Side-chain substitutions in a nanobody against a LamG domain

The site on this LamG domain-containing protein from Chloroflexota poses a mixed chemical problem. Its strands present hydrophobic side chains that favor burial, while nearby charged groups and loop backbone need polar partners if they lose their water. A binder has to accommodate both.

Target: MDSTPPTATPPPSDTPPPTPTIVWFPPSATPTLRTIATHTAVPEMSPGIGAILFSDDFSDDSAWDTAVSDQGSAAISRSRLTLAAQPGVYLVSMNREATFGDFYAEITARPSLCRGDDSYGVIIRSTGDTFYRFTLTCSSMISAERIKSSVRLLMQEPIPSGDAPPGAPGEVRIGIWAAGNEMRLFLNGRFQFGINDPSSPDGAFGVFARGAGDTPVSVTFSDFIVYDVAYVAPTRTPQP

Starting nanobody: EVQLVESGGGLVQAGGSLRLSCVASGITLSFSFIAWYRQPPGNERDWVATIGINSAEYADSVKGRFTVSRDNAKNTLYLQMNSLEPEDTATYYCWDIFNEIWGQGTLVTVSS

Predicted structure:
């Protein structure tokens, strides 16, 4: 190290094993083929995004709810917001600095302890009595609910998603597009589902973690960005 | 077991003040999002106010007259109600938003 003895000779002459295809740069493409319309959920479901409305790299702790108790913690450290909860505990941290109506928001989630039906995700357009909750479980299920005046309505039944990490350790970039009455979930830039509801067109953004089993849950959140948006109608997603 | 118990209701003249309490057990109030709801006689429950970890929200009908606060050492939430009006007559409930637990309620009657 400091004393990696050799001054930087190029790698030794031993031949590395046959280089696999550069799979982590797939598709290496060179797709200059604009005429092939065979792929991409992305262009068909891309959010129409504009200027940044709000961002938080979690370098200080002034913008989010924090608390520590024997049942869990919501704490900011090392540019991350960590929600850690004992079994059966449901922990939420709301952003206190801004509310959003029409927006595209992204936040990175990294479960470090999360098993089975343990869950995490985001809360949007939260008022004192109404909010929407977008949920990922550590069994790779995704769903959405509206809570309004103490009544829970399932807006999207749980469905499997290959983009939701199957537990810990994992990492996912959660995106929420909201314009007018429509709200869409993206994971790692890929569209998952949309819901439609007029009940709360504006409100706060939050994150949550919930322990469902007999072990703790721990999820870190980082790199929160919110963009202004223009409405973009979704292209039909192929049916299952 | 999570439990919420309201107290402090009673009869009060219009223009008067009253403070309600909601004592929590089985949950740590400093983590909790607790709402006050009220149910006027013969009517549906109406949202009154919500207190979260660091902030509070109020229904328009009570803004400026009602204030929520908490005492984490006593695990107790308060609703301070000032400038009471006959339409504030209701049974008042506290409700843990995320655990979905209701208290049993406390009756407030505001006479004209």
């Amino acid at each position: 190290m400091d004393s990696t003895p050799p001054t930087a000779t190029p790698p030794p002459s031993d031949t590395p094993p046959p280089t696999p295809t550069i799979v982590w740069f797939p598709p290496s493409a060179t797709p200059t083929l604009r005429t092939i319309a065979t792929h991409t959920a992305v262009p068909e479901m891309s959010p129409g995004i504009g200027a940044i409305l709000f961002s938080d790299d979690f370098s200080d702790d002034s913008a989010w709810d924090t608390a520590v108790s024997d049942q869990g913690s919501a704490a900011i450290s090392r540019s991350r917001l960590t929600l850690a909860a004992q079994p059966g505990v449901y922990l939420v941290s709301m952003n206190r600095e801004a509310t959003f109506g029409d927006f595209y928001a992204e936040i990175t989630a990294r479960p470090s302890l999360c098993r089975g039906d343990d869950s995490y995700g985001v809360i949007i357009r939260s008022t004192g009595d109404t909010f929407y909750r977008f949920t990922l479980t550590c069994s790779s299920m995704i769903s959405a609910e509206r809570i309004k005046s103490s009544v829970r309505l399932l807006m999207q039944e749980p469905i499997p998603s290959g983009d939701a990490p199957p537990g810990a350790p994992g990492e996912v970039r959660i995106g929420i597009w909201a314009a007018g009455n429509e709200m869409r979930l993206f994971l790692n830039g890929r569209f998952q589902f949309g819901i439609n509801d007029p009940s709360s067109p504006d409100g706060a953004f939050g994150v949550f973690a919930r322990g469902a089993g007999d072990t703790p849950v721990s999820v870190t959140f980082s790199d929160f960005i919110v963009y202004d948006v223009a409405y973009v109608a979704p292209t039909r997603t192929p049916q299952p | 077991e999570v439990q919420l118990v309201e107290s402090g209701g009673g009869l009060v003249q219009a223009g008067g003040s009253l403070r309600l309490s909601c004592v929590a057990s089985g949950i740590t109030l400093s983590f909790s999002f607790i709402a006050w709801y009220r149910q006027p006689p013969g009517n549906e429950r109406d949202w009154v106010a919500t207190i979260g970890i660091n902030s509070a929200e109020y229904a328009d009908s009570v803004k400026g007259r009602f204030t929520v606060s908490r005492d984490n050492a006593k695990n107790t939430l308060y609703l301070q109600m000032n400038s009471l009006e006959p339409e504030d007559t209701a049974t008042y409930y506290c409700w843990d938003i995320f655990n979905e637990i209701w208290g049993q309620g406390t009756l407030v009657t505001v006479s004209s």

Numbering is sequential along each chain, rather than by an antibody scheme. All structures and outcomes here are computed from models of the interface, not measured.

Initially, the binder's Phe31, Phe33 and Phe98 cover the target's strands around Leu91, Val92 and Phe131. Its CDR2 loop reaches the target's Asp65 and Gly128, and its Glu100 pairs with the target's Arg152. Each step modifies the best design so far, called the parent.

Step 1. T50I is predicted to make the nanobody bind far worse. In the parent, Thr50 of CDR2 rests against the target's Gly128 and hydrogen-bonds to its backbone. Isoleucine keeps the branched shape but replaces the hydroxyl with hydrocarbon, probably leaving that backbone without a partner. No reliable binding arrangement emerges, and Thr50 stays.

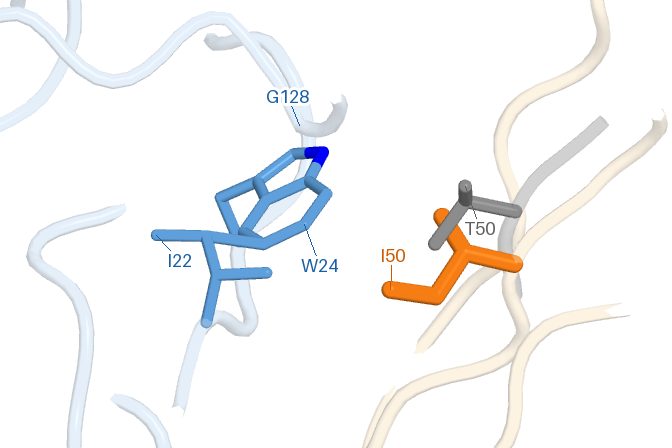
T50I near target Gly128, with the old side chain gray, the new one orange and target residues blue. In every panel, a dashed line is a polar contact in that particular model; only those that persist from model to model count as bonds in the text.

Step 2. Consider T28V+I53L: predicted affinity is about level with the parent's. In CDR1, position 28 moves from the target's Ser69 to Gln71. In CDR2, Leu53 keeps isoleucine's contact with Asp65 and also reaches Leu91 and Val92. Other contacts come and go, with the binder's Phe33 trading Met94 for Phe131, so gains and losses may cancel. Neither substitution is kept.

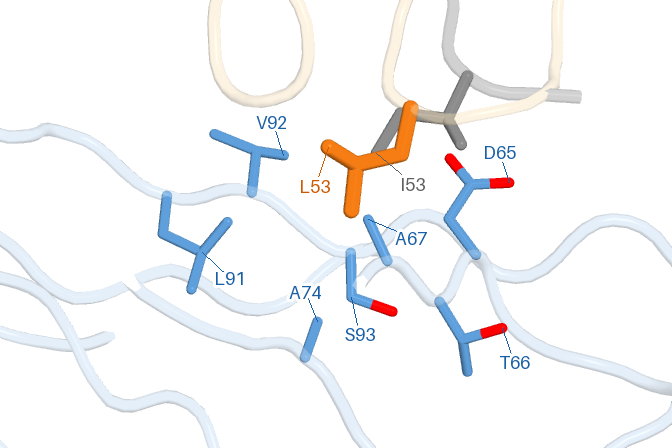
I53L beside target Asp65, Leu91 and Val92.

Step 3. Given T50S+F98R, the variant is expected to fall far short of the parent. The binder's Phe98, in CDR3, normally lies against the target's Tyr90, Val92, Ile123 and Phe131, a hydrophobic patch where burying arginine's charge should be costly. Serine keeps the hydroxyl at position 50 but loses a methyl group. The complex cannot be modelled reliably, and the two effects cannot be separated.

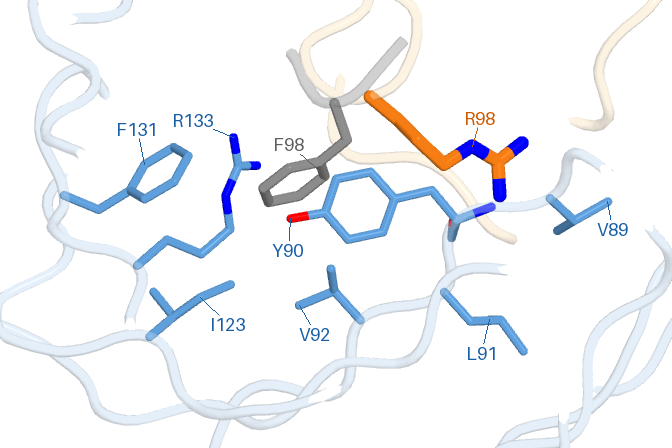
F98R laid onto the parent complex, near target Tyr90, Val92, Ile123 and Phe131.

Step 4. The binder carrying E100W greatly underperforms the parent in predicted binding. Glu100 of CDR3 forms a salt bridge with the target's Arg152. Tryptophan can stack against arginine, but it is bulky and cannot balance the charge. With no dependable placement for the variant, the lost ion pair is a likely cause rather than an established one.

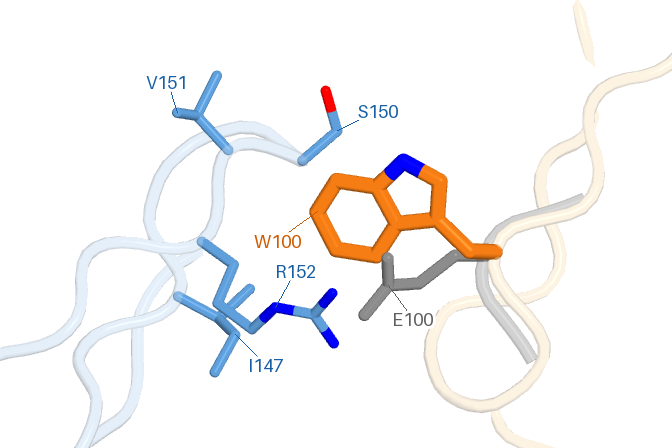
E100W laid onto the parent complex, near target Ile147 and Arg152.

Step 5. Against the target, F31S is computed to perform far worse than the parent. The Phe31 ring in CDR1 covers the target's Ala67, Ser69 and Leu91. Small, polar serine would leave much of that surface uncovered, which may be why the models settle on no convincing complex. The starting design remains the parent.

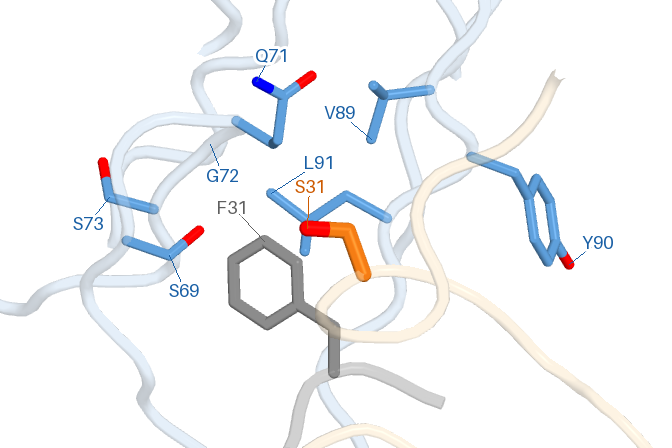
F31S beside target Ser69, Gly72 and Leu91.

Step 6. Next comes G52S, which helps predicted binding. Gly52 in CDR2 has no lasting contact with the target, whereas serine hydrogen-bonds to Asp65. A small hydroxyl suits a carboxylate, and replacing glycine may also steady the loop. Elsewhere, the binder's Thr28 gains contact with Gln71, Phe33 with Phe131 and Tyr37 with Asp129, while Asn54 leaves Arg96. This variant becomes the parent.

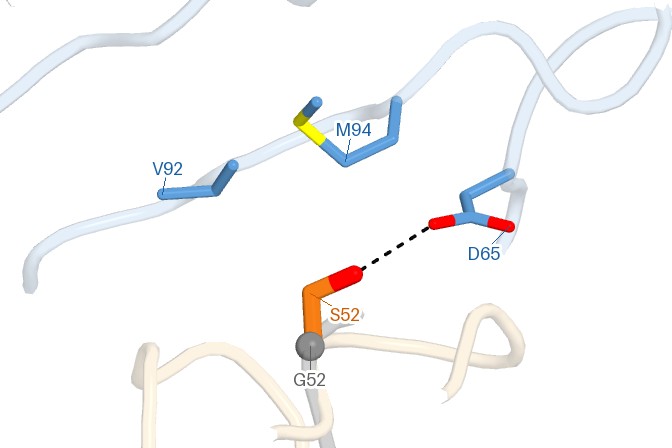
G52S near target Asp65, Val92 and Met94, with the old binder laid onto the new complex.

Step 7. I97K makes the nanobody a weaker binder in the models. Ile97 of CDR3 nestles against the target's Phe131 and Ile147, with its backbone hydrogen-bonded to Arg152. Lysine still touches Phe131 but instead bonds to Ser126 and the backbone of Thr127 and Gly128, and the binder docks differently. These polar contacts apparently fail to repay what is lost, so Ile97 stays.

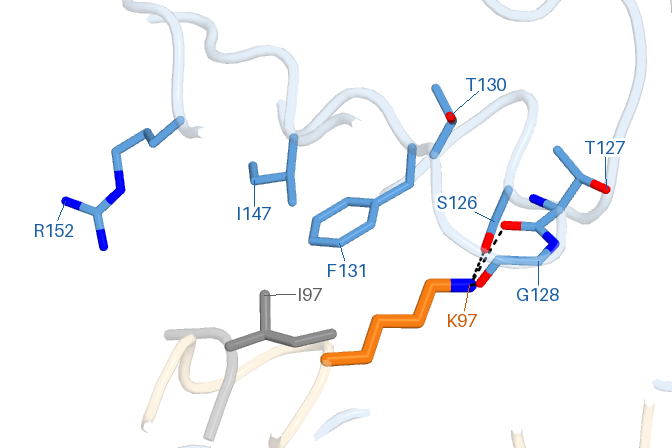
I97K among target Ser126, Thr127, Gly128, Phe131 and Ile147.

Step 8. With T50Q, predicted affinity drops far below the parent's, and no trustworthy complex forms. Glutamine can donate a hydrogen bond, as Thr50 does at the target's Gly128, but its polar group sits farther from the main chain. Together with step 1, this suggests that the position needs the right reach as well as polarity.

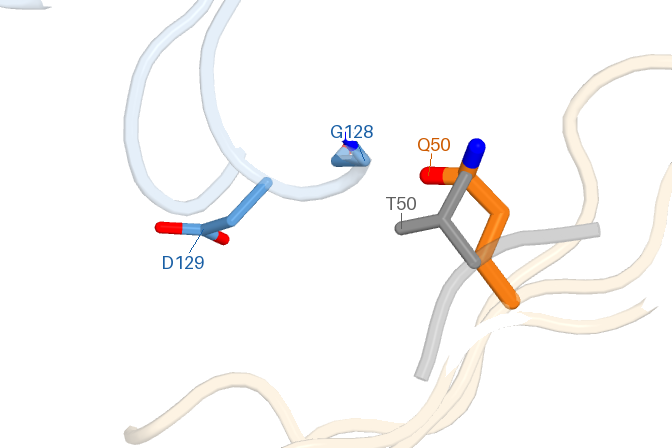
T50Q beside target Gly128 and Asp129.

Step 9. The T28I+F31L variant is expected to trail the parent by a wide margin. Ile28 keeps threonine's contact with the target's Gln71 and adds Val89. Leu31 retains Gly72 and Leu91, exchanges Ser69 and Ser73 for Ala67, and makes a backbone hydrogen bond with Val92. The binder's Phe98 loses Phe131. These contacts do not readily explain so large a fall, and neither substitution can be blamed alone.

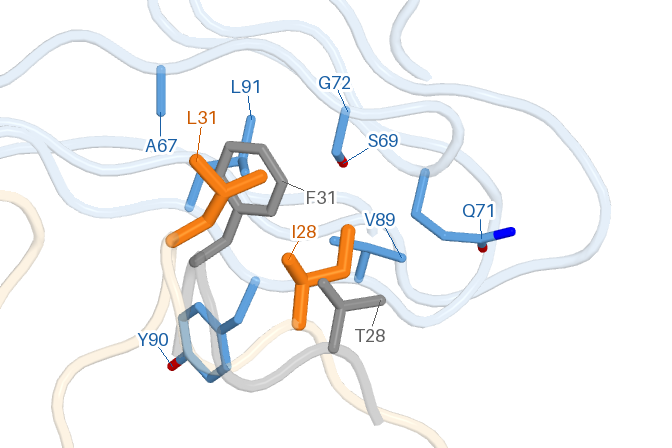
T28I+F31L near target Ser69, Gln71, Val89 and Leu91.

Step 10. Carrying T50R+E100N, the binder does far worse than the parent in the predictions. Arginine puts a long, charged chain where Thr50 meets the target's Gly128, and neutral asparagine cannot reproduce Glu100's salt bridge with Arg152. Either change could account for the lack of a credible complex, and both are discarded.

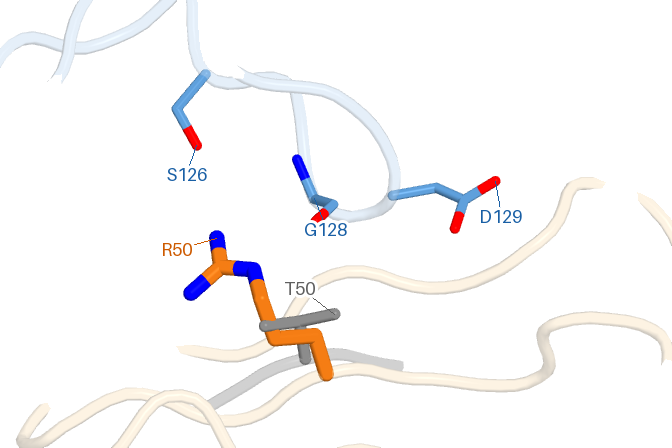
T50R near target Ser126, Gly128 and Asp129.

Step 11. F31I+S55T is computed to perform better than the parent. Ile31 keeps phenylalanine's contact with the target's Leu91 and trades Ser69, Gly72 and Ser73 for Gln71. In CDR2, Thr55 still touches Arg96 but gives up serine's hydrogen bonding to Asp65. The binder shifts: its Asn54 regains Arg96 and Glu57 bonds to the Gly128 backbone, while the contacts that Thr28, Phe33 and Tyr37 gained in step 6 lapse. The new seating may fit better overall, but the credit belongs to the pair, which carries forward.

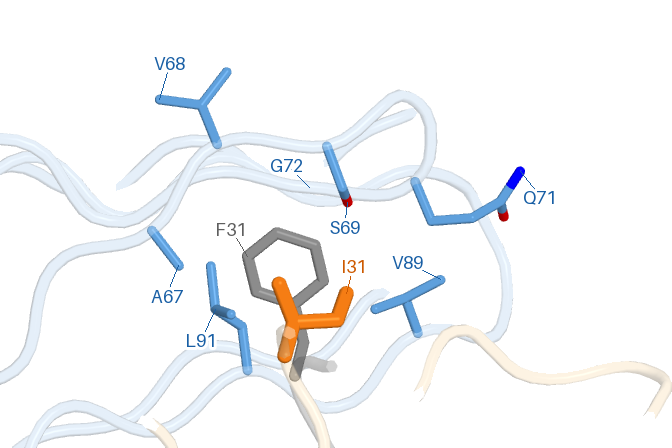
F31I beside target Ser69, Gln71 and Leu91.

Step 12. Now take I31P+N54L, which badly hurts predicted binding. Proline constrains the CDR1 backbone and shortens the side chain facing the target's Gln71 and Leu91. Leucine replaces Asn54's amide with hydrocarbon beside the target's charged Arg96. Both are plausible liabilities, but the variant has no well-defined bound structure, and the pair is dropped.

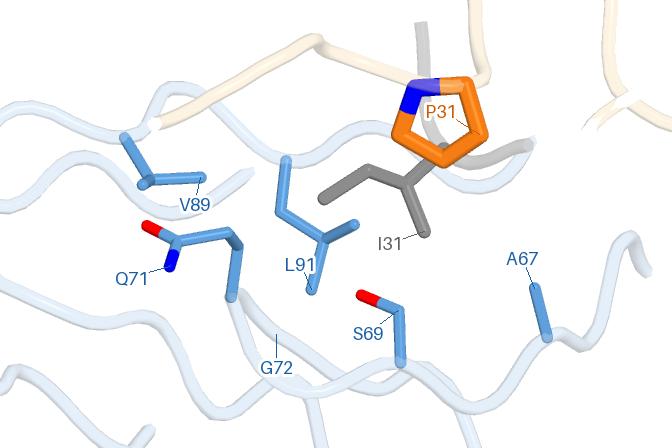
I31P laid onto the parent complex, near target Gln71 and Leu91.

Step 13. F33W is predicted to make the nanobody bind better. Phe33 in CDR1 touches the target's Val92 and Met94, whereas tryptophan spans Met94 and Phe131. Its larger ring probably covers this hydrophobic surface more fully, meeting both a pliable methionine and an aromatic partner. The binder shifts and its Glu57 loses the hydrogen bond to Gly128, apparently an affordable cost. Trp33 joins the parent.

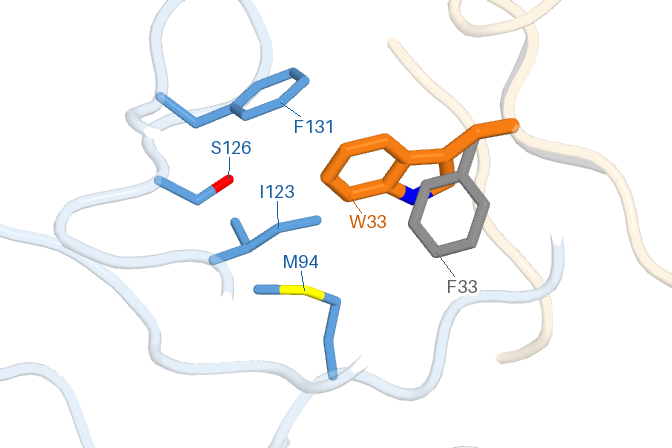
F33W near target Met94, Ile123 and Phe131, with the old binder laid onto the new complex.

Step 14. Consider T50Y+N99T: computed affinity is sharply lowered, and the binder's placement is uncertain. Asn99 of CDR3 only grazes the target's Gly88, so there is little direct contact to lose. Tyrosine carries its hydroxyl well beyond where Thr50 meets Gly128. Earlier results make position 50 the likelier cause, although this pair cannot prove it.

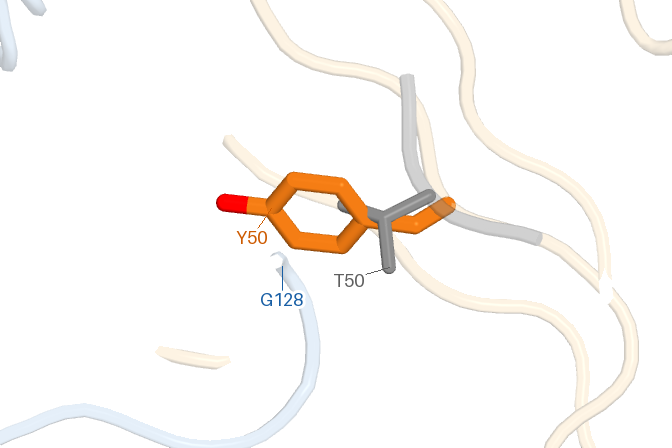
T50Y beside target Gly128.

Step 15. Given I31A, binding is expected to fall well short of the parent's. Ile31 sits against the target's Gln71 and Leu91, while alanine merely brushes Ser69 and Leu91. The binder shifts, its framework Trp47 gaining a hydrogen bond to Gly128 as Glu57 loses touch with that residue. A lone methyl group seems too small here, and Ile31 stays.

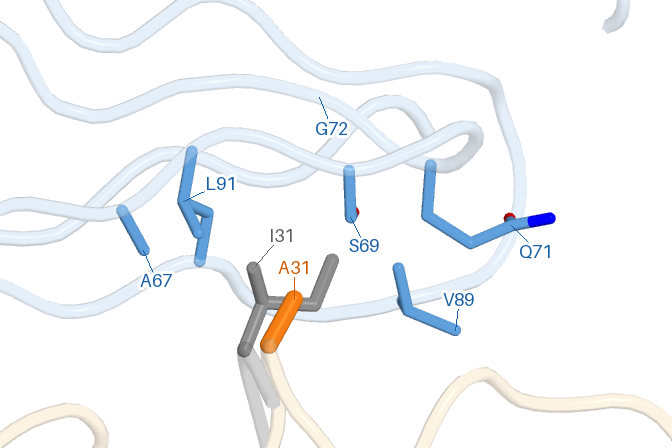
I31A near target Ser69, Gln71 and Leu91.

Step 16. The binder with I31T lags far behind the parent in predicted binding. Threonine is branched like isoleucine but shorter and polar, and it keeps the target's Leu91 while losing Gln71. The binder's Trp33 gains Ile123, and Tyr37 and Ser52 recover hydrogen bonds to Asp129 and Asp65. These gains apparently cannot replace hydrophobic bulk at position 31.

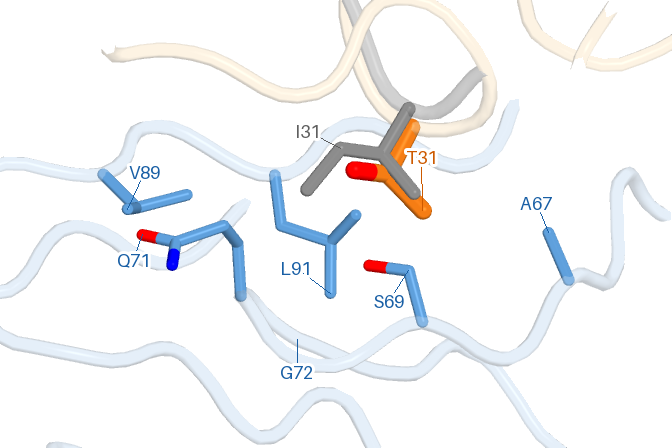
I31T beside target Gln71 and Leu91.

The best design is therefore that of step 13, carrying F31I+F33W+G52S+S55T. Its interface is modelled with confidence, and it is predicted to bind far better than the starting nanobody.

Final nanobody: EVQLVESGGGLVQAGGSLRLSCVASGITLSISWIAWYRQPPGNERDWVATISINTAEYADSVKGRFTVSRDNAKNTLYLQMNSLEPEDTATYYCWDIFNEIWGQGTLVTVSS

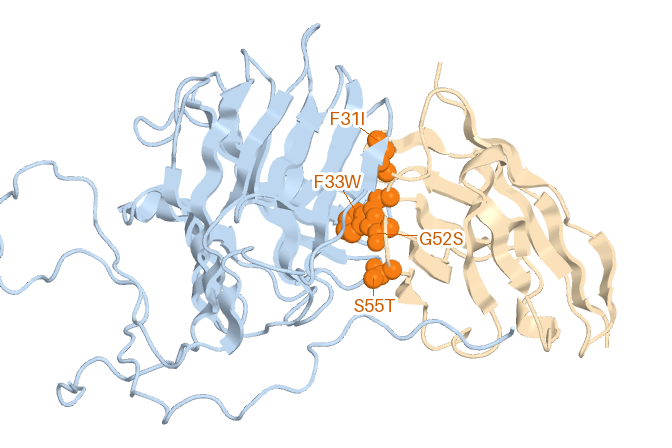
The final complex, with the target pale blue, the binder pale orange and side chains that differ from the start as orange spheres.

For this target, the predictions favor hydrophobic coverage of the strands: binder Ile31 against Leu91 and Gln71, Trp33 across Met94 and Phe131, Ile97 on Phe131, and Phe98 over Tyr90, Val92 and Phe131. Around these, they favor Thr50 bonded to the Gly128 backbone and acidic Glu100 opposite Arg152. Serine is preferred to glycine at binder position 52, although its bond to Asp65 does not persist in the final model, and Thr55 is supported only together with Ile31. The binder's Tyr37, Trp47, Trp95 and Trp102 also line the interface but are untested.

The models argue against small or polar residues at position 31, lysine at 97, loss of the charge at 100 and, less certainly, arginine at 98. Every variant that replaces Thr50 fares poorly, though only isoleucine and glutamine are tested alone. Additional hydrogen bonds do not by themselves raise predicted affinity, especially when they come at the expense of hydrophobic fit.